# A nanobody against a Boletus CCL2-like lectin domain

The binder covers a surface made mostly of loops, with a short helix and a little strand mixed in. Exposed hydrophobic side chains, a phenylalanine among them, lie between polar and acidic edges. The target is a CCL2-like lectin domain-containing protein from Boletus, and the sequence may represent just one domain. The binder is a nanobody, numbered sequentially like the target rather than by an antibody scheme. Every structure and binding change here is a computed prediction, with nothing measured.

Target: MAYNGPNPGNYYIINSVLSPTGDQLATNYIGNNVPLVVSTALQFMTQRWKVTGEPNAPQAIAPLVDLHREAGPAGNFAEALLAAGFTWGMTPSGDGYTIADPNSANVWAINIAAEGQQVVLVPQGVGKTQLQVWKFVPA

Starting nanobody: QVQLVESGGGLVQPGGSLRLSCAASRSISDFNLMGWYRQAPGKERESVASHLRDGNTVYADSVKGRFTISRDNAKNTVYLQMNSLKPEDTAVYYCTTIDRRTYLTSWGQGTQVTVSS

Modelled complex:
Amino acid sequence: MAYNGPNPGNYYIINSVLSPTGDQLATNYIGNNVPLVVSTALQFMTQRWKVTGEPNAPQAIAPLVDLHREAGPAGNFAEALLAAGFTWGMTPSGDGYTIADPNSANVWAINIAAEGQQVVLVPQGVGKTQLQVWKFVPA
Amino acid sequence: QVQLVESGGGLVQPGGSLRLSCAASRSISDFNLMGWYRQAPGKERESVASHLRDGNTVYADSVKGRFTISRDNAKNTVYLQMNSLKPEDTAVYYCTTIDRRTYLTSWGQGTQVTVSS
């Protein structure tokens, strides 16, 4: 699988699907060892993520507010875990990326486009595939 | 549903100090995040400071070293101590919370801070 992710940098990670009220839904760090959620994109400092590593390889995604943590797989969820080298393969899809666990090929998704939805890990292409696509917007 | 009431705003000279308060209608242990936003006329809202449930605090670069967020669990209140105020700090300051069960965001009505000589 040939990854082609974003350049290293700081980003808001925004679902490709707007909420029913037309709001962008941004991935939000809300605490340690709990699932990441999406919240209305309001430029919260907890909505900022640092991406490191080469775009053609799996990349680390860390909450900018606590760089001792990384987004990592925990059961069927993406969670803010103590950093242990967790990486994600990013592949372009439309105007965004799919974010895959290279070990399982599960991707980040939300079940519906609504505030408070948890970021789940699902097989790529199963279900509403637009909810599996994420825009990386410079933060 | 939570009610958030900000207070402590006002007019202050450059270099002065203010302390903002945000009283919540529920225990602050019910929130994963409590924080402060501000919005100046004609500008976008910006995050100022956030206090996470685990005790971690985060500040915008423009206020680091000058502003301190804290909380008093017994009073269900979060504070923003603002020191060395500058005219650029003039804005309406809003308290915000994220519910730890529903993950929904709530906002207060805002309190005006004006820094002018």

At the start, the binder's framework residues Y37, S47 and W107 gather around target L42, F44 and M45. CDR1 touches target I30 and T46, CDR2 runs past Y29, N32 and V65, and CDR3 reaches E115, G116 and Q118. Each candidate mutates the incumbent, the best design so far, and is compared with it.

## The CDR2 edge

N56->G probably leaves the binder holding the target less tightly. The CDR2 asparagine only grazes target D66, yet with glycine the complex has no reliable placement. So faint a contact hardly explains the loss, though added loop flexibility might.

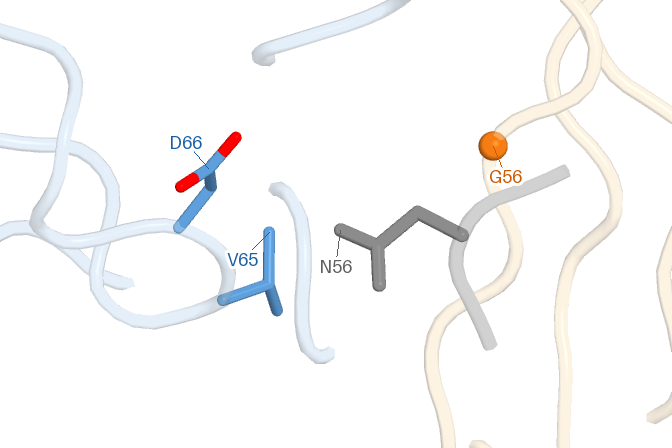
N56->G near target V65 and D66, with the old side chain gray, the new one orange and target residues blue. Here and below, any dashes link polar atoms that lie close in one sampled model; only those that persist from model to model count as bonds in the text.

For V58->P, the predicted verdict is a gain. Proline lies against target M45 and V65 just as valine does, while a backbone hydrogen bond from binder T105 to target E115 disappears. The contacts show no obvious advantage, but proline may stiffen CDR2 while keeping a nonpolar face toward these two hydrophobic residues. P58 is carried forward.

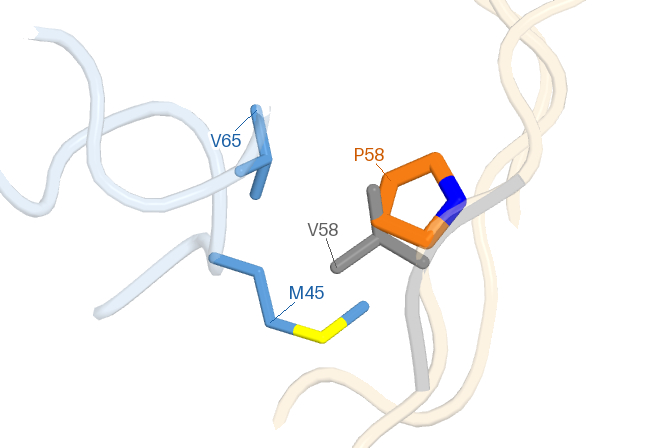
V58->P beside target M45 and V65.

## CDR3 and its neighboring loops

Modelling places Y103->W far below the incumbent. This CDR3 tyrosine rests against target I30, V37, G116 and Q118 and hydrogen-bonds to Q118. Tryptophan yields no dependable pose, so I can only infer that its larger ring, which also lacks the hydroxyl, fits this spot poorly.

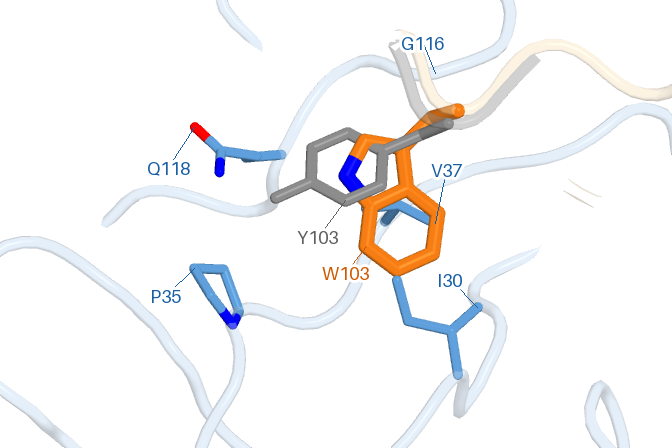
Y103->W laid onto the earlier design's pose, with target I30, P35, V37, G116 and Q118.

Applied together, N32->V, N56->M and Y103->M are predicted to disfavor binding. In CDR1, valine keeps the contact with target I30, and in CDR2, M56 spreads over target Y29, V65 and D66. M103 retains target I30 and G116 but loses V37 and Q118, hydrogen bond included. Binder L52 and I98 pick up target T46 and F44, respectively. The extra nonpolar contact apparently fails to compensate, although no single mutation can be blamed.

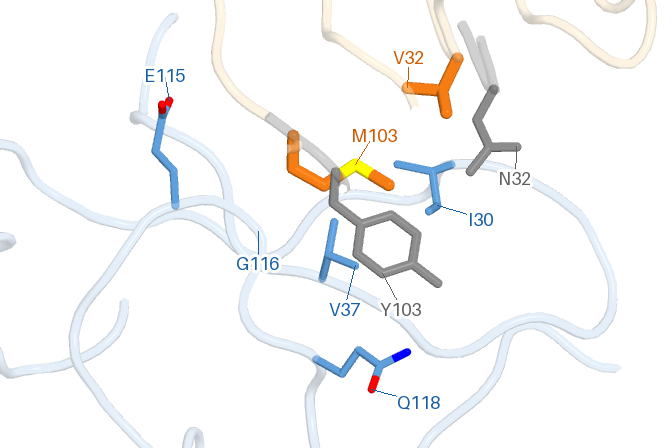
Y103->M and N32->V among target I30, V37, E115, G116 and Q118.

With S50->G, binding is expected to stay about level with the incumbent. Either residue at this CDR2 position merely brushes target M45, so the serine hydroxyl seems dispensable. Binder S47 gains hydrogen bonds to the backbone of target Q43 and M45 without evident benefit, and serine stays.

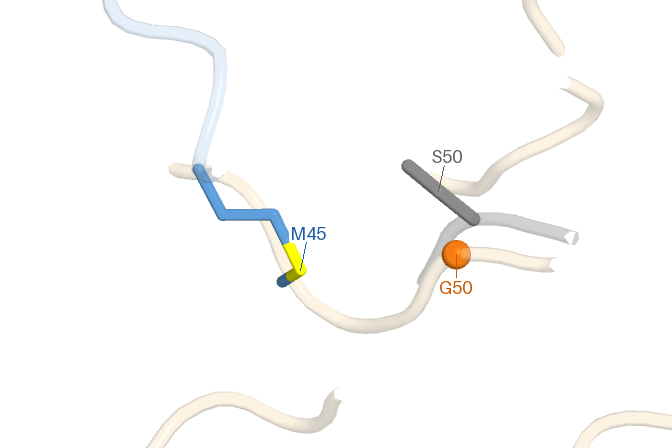
S50->G next to target M45.

Given N32->Y, Y59->T and Y103->N, affinity will probably increase. Y32 extends the contact with target I30 to V34, a sensible match of aromatic ring and branched hydrophobic side chains. N103 gives up target I30 and Q118, keeps V37 and G116, and hydrogen-bonds to the G116 backbone. In CDR2, position 59 only skims target M45 before and after. Binder T105 also meets target F44 and recovers its backbone bond to E115. The credit belongs to the set, and all three mutations enter the incumbent.

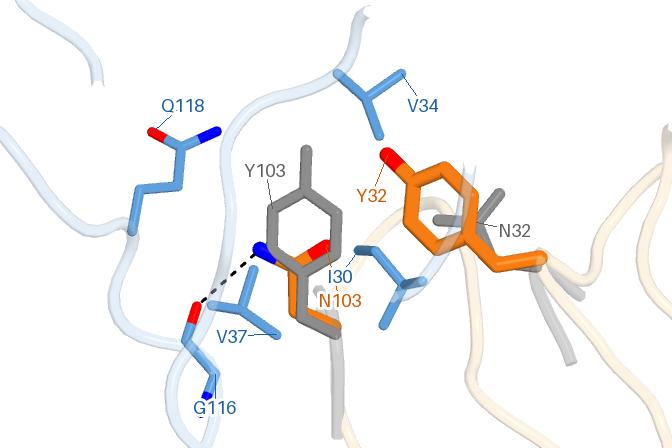
Y103->N and N32->Y with target I30, V34, V37, G116 and Q118.

T59->M, I98->N and N103->Q probably leave the binder much more weakly attached. No trustworthy pose emerges. Asparagine puts a polar group where CDR3's I98 lies against target I30, and glutamine lengthens the side chain that bonds to the target G116 backbone. Either could hurt, and I cannot exclude the change at the marginal position 59.

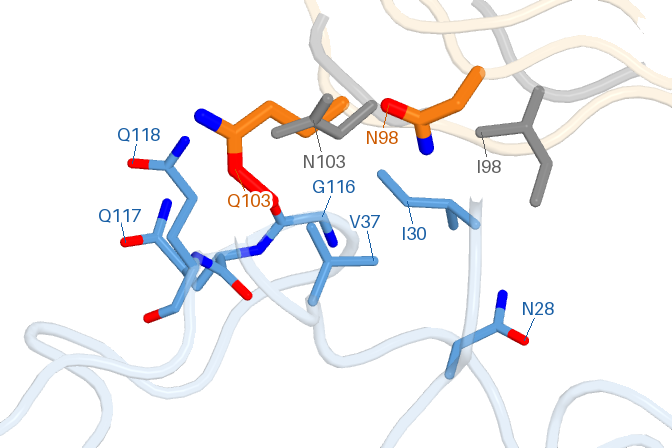
N103->Q and I98->N near target N28, I30, V37, G116 and Q118.

## The E115 loop and the CDR1 side

For L104->H, the predicted verdict is a large loss. The CDR3 leucine leans on target E115. Histidine keeps that contact and adds a hydrogen bond to the E115 backbone, but binder W107 loses target F44. The ring may shift CDR3 and the adjoining framework, at a cost the new bond does not repay.

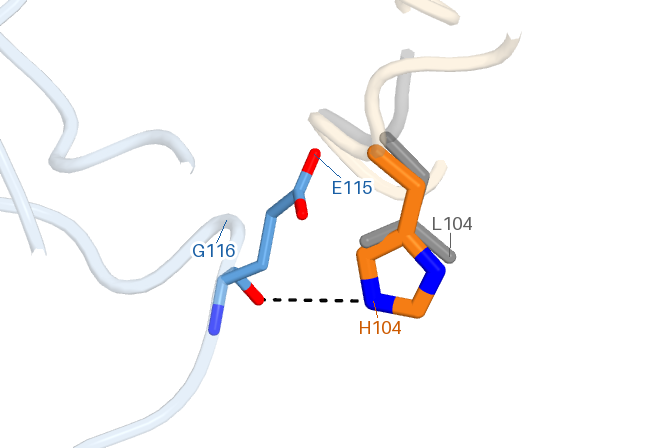
L104->H beside target E115 and G116.

The combination of L33->K, I98->L and T105->S ranks far below the incumbent in predicted binding, with no convincing placement on the target. Lysine brings a charge to a CDR1 position that lightly touches target T46, and leucine alters the branching against target I30. Serine keeps a hydroxyl for target E115 but lacks the methyl that may help threonine meet F44. Their separate effects are unknown.

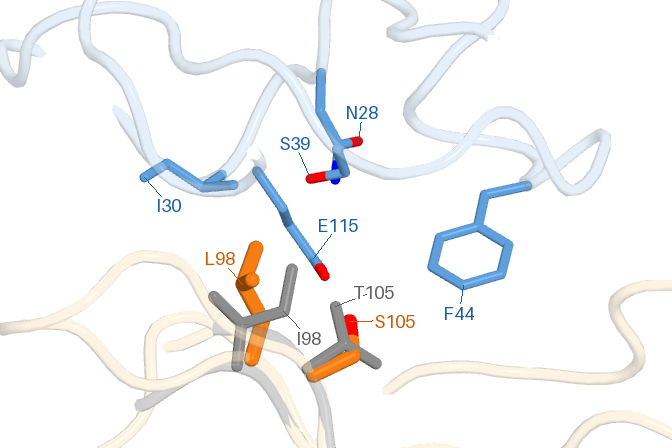
T105->S and I98->L laid onto the earlier design's pose, with target N28, I30, S39, F44 and E115.

Applied to the incumbent, Y32->R, D54->S and T105->P strongly disfavor binding in the model. Again the pose is uncertain. The binder gives up the ring against target I30 and V34, and the CDR2 aspartate that hydrogen-bonds to target N32, though also its like charge near target D66. Proline has neither a backbone NH nor a hydroxyl, so it cannot be expected to reproduce T105's bonds to target E115. Several anchors are at risk at once.

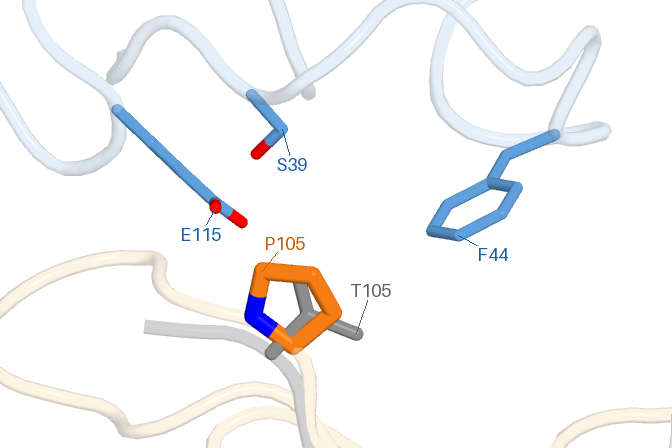
T105->P laid onto the earlier design's pose, with target S39, F44 and E115.

Once L33->W is introduced, binding is expected to fall sharply. Leucine makes only a glancing contact with target T46, whereas tryptophan reaches I30 and F44. That looks attractive, but binder L52 comes away from target Y29, suggesting that the bulky ring wedges in at its neighbors' expense.

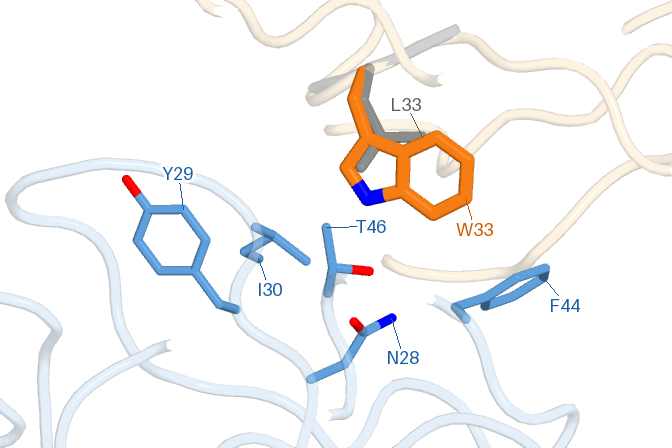
L33->W among target N28, Y29, I30, F44 and T46.

With L104->F, affinity will probably drop a long way. Phenylalanine still lies against target E115, and binder R45 gains a contact with target L42, so the contacts do not explain the drop. Taken with histidine, it suggests that a flat ring is a poor substitute for leucine here, whether polar or not.

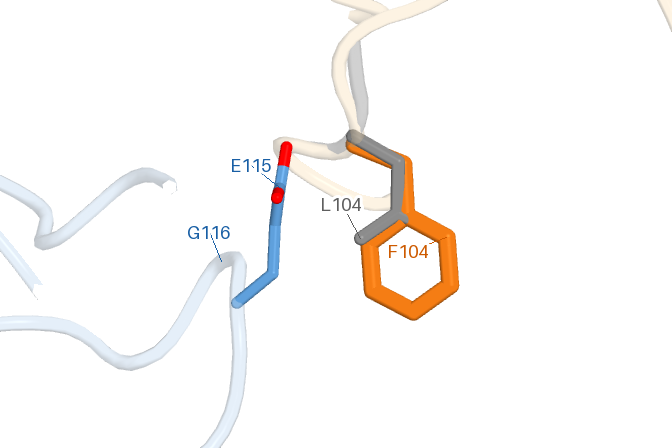
L104->F beside target E115 and G116.

N103->F, L104->R and T105->N probably leave the binder less tightly bound. F103 adds target I30 to V37 and G116 but cannot make the side-chain hydrogen bond. R104 hardly reaches target E115 despite the opposite charge, and N105 only brushes target T40 and E115, losing threonine's bonds. Binder P58 and T96 gain contact with target M45 and F44, respectively, but this CDR3 stretch has lost its polar anchors, which plausibly matters more.

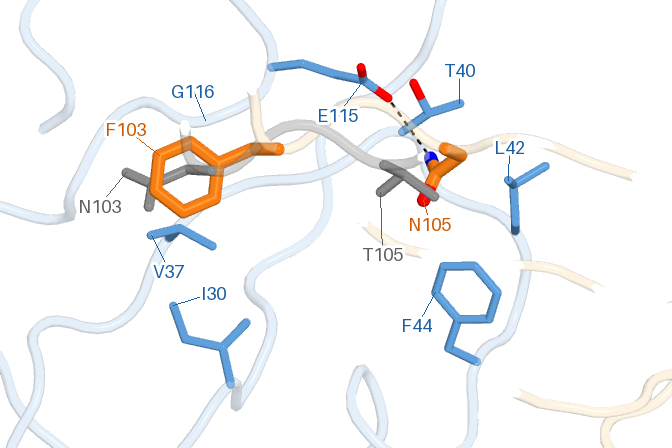
N103->F and T105->N with target I30, V37, T40, F44, E115 and G116.

For Y32->V, D54->Y and N103->Y, the predicted verdict is a heavy loss. The model finds no settled pose. Valine shrinks the side chain covering target I30 and V34, and tyrosine replaces the aspartate bonded to target N32. Y103 is compatible with a defined pose in earlier designs, so its return alone is an unlikely explanation.

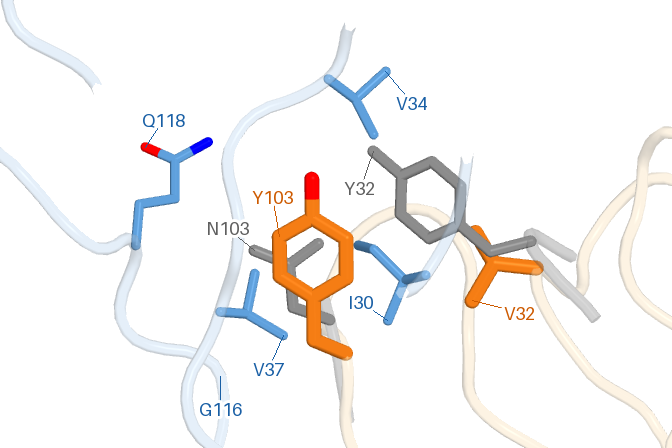
N103->Y and Y32->V near target I30, V34, V37, G116 and Q118.

## Around F44 and I30

Modelling places T96->Y far above the incumbent. In the incumbent, this threonine at the base of CDR3 has no consistent contact with the target, while tyrosine reaches target F44. Binder Y37 also regains its contact with target L42 and its hydrogen bond to that backbone. Binder T105 lets go of F44, and a hydrogen bond from binder E44 to target Q43 is lost. The new ring likely completes an aromatic cluster with binder Y37 and W107 around the exposed phenylalanine. Y96 is kept.

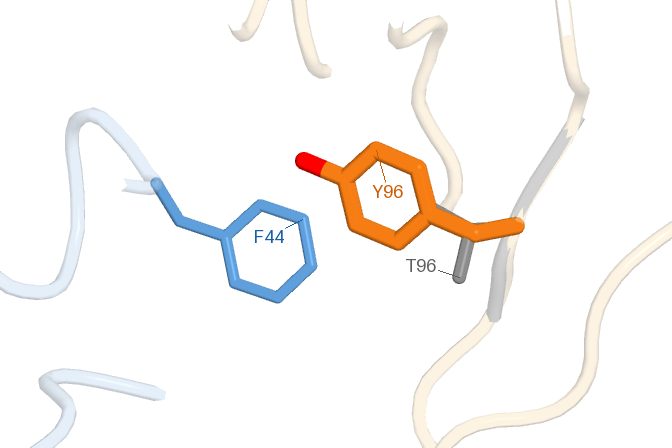
T96->Y beside target F44.

Applied alone, Y32->R is predicted to disfavor binding strongly. Arginine still touches target I30 but loses V34, and new hydrogen bonds from binder E44 to target Q43 and from binder S47 to the target M45 backbone do not rescue it. A flexible, charged side chain seems a poor cover for this hydrophobic pair.

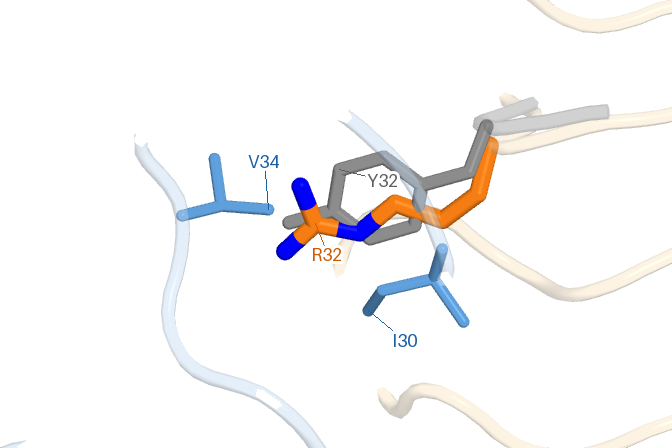
Y32->R beside target I30 and V34.

## The whole interface

The best design carries N32->Y, V58->P, Y59->T, T96->Y and Y103->N. Its interface is modelled with confidence, and its predicted binding is far better than that of the starting nanobody.

Final nanobody: QVQLVESGGGLVQPGGSLRLSCAASRSISDFYLMGWYRQAPGKERESVASHLRDGNTPTADSVKGRFTISRDNAKNTVYLQMNSLKPEDTAVYYCYTIDRRTNLTSWGQGTQVTVSS

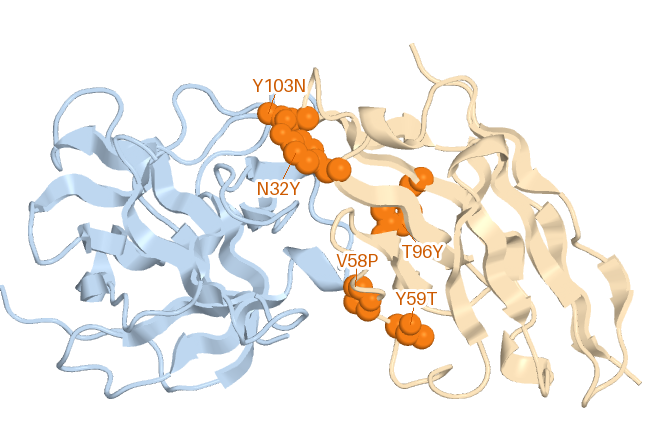
The whole final complex, target pale blue and binder pale orange, with side chains that differ from the start as orange spheres.

The predictions favor aromatic cover for target L42 and F44, supplied by binder Y37, Y96 and W107. They also favor tyrosine at binder position 32 over target I30 and V34, and proline at 58 against target M45 and V65. Binder I98 on target I30 and L52 on target Y29 round out the nonpolar contact.

At the edges, the favored design uses short polar side chains: binder N103 to the target G116 backbone, T105 to E115, D54 to N32, and N56 to the V65 backbone. Evidence for the first three comes only from combined mutations. Leucine is the preferred residue among those tried at binder position 104.

The predictions argue against rings at binder position 104, tryptophan at 33 or 103, arginine at 32 and glycine at 56. An added contact or hydrogen bond is a poor guide by itself on this surface. Bulk is rewarded most clearly at position 96, where it reaches target F44 and the framework stays seated around it.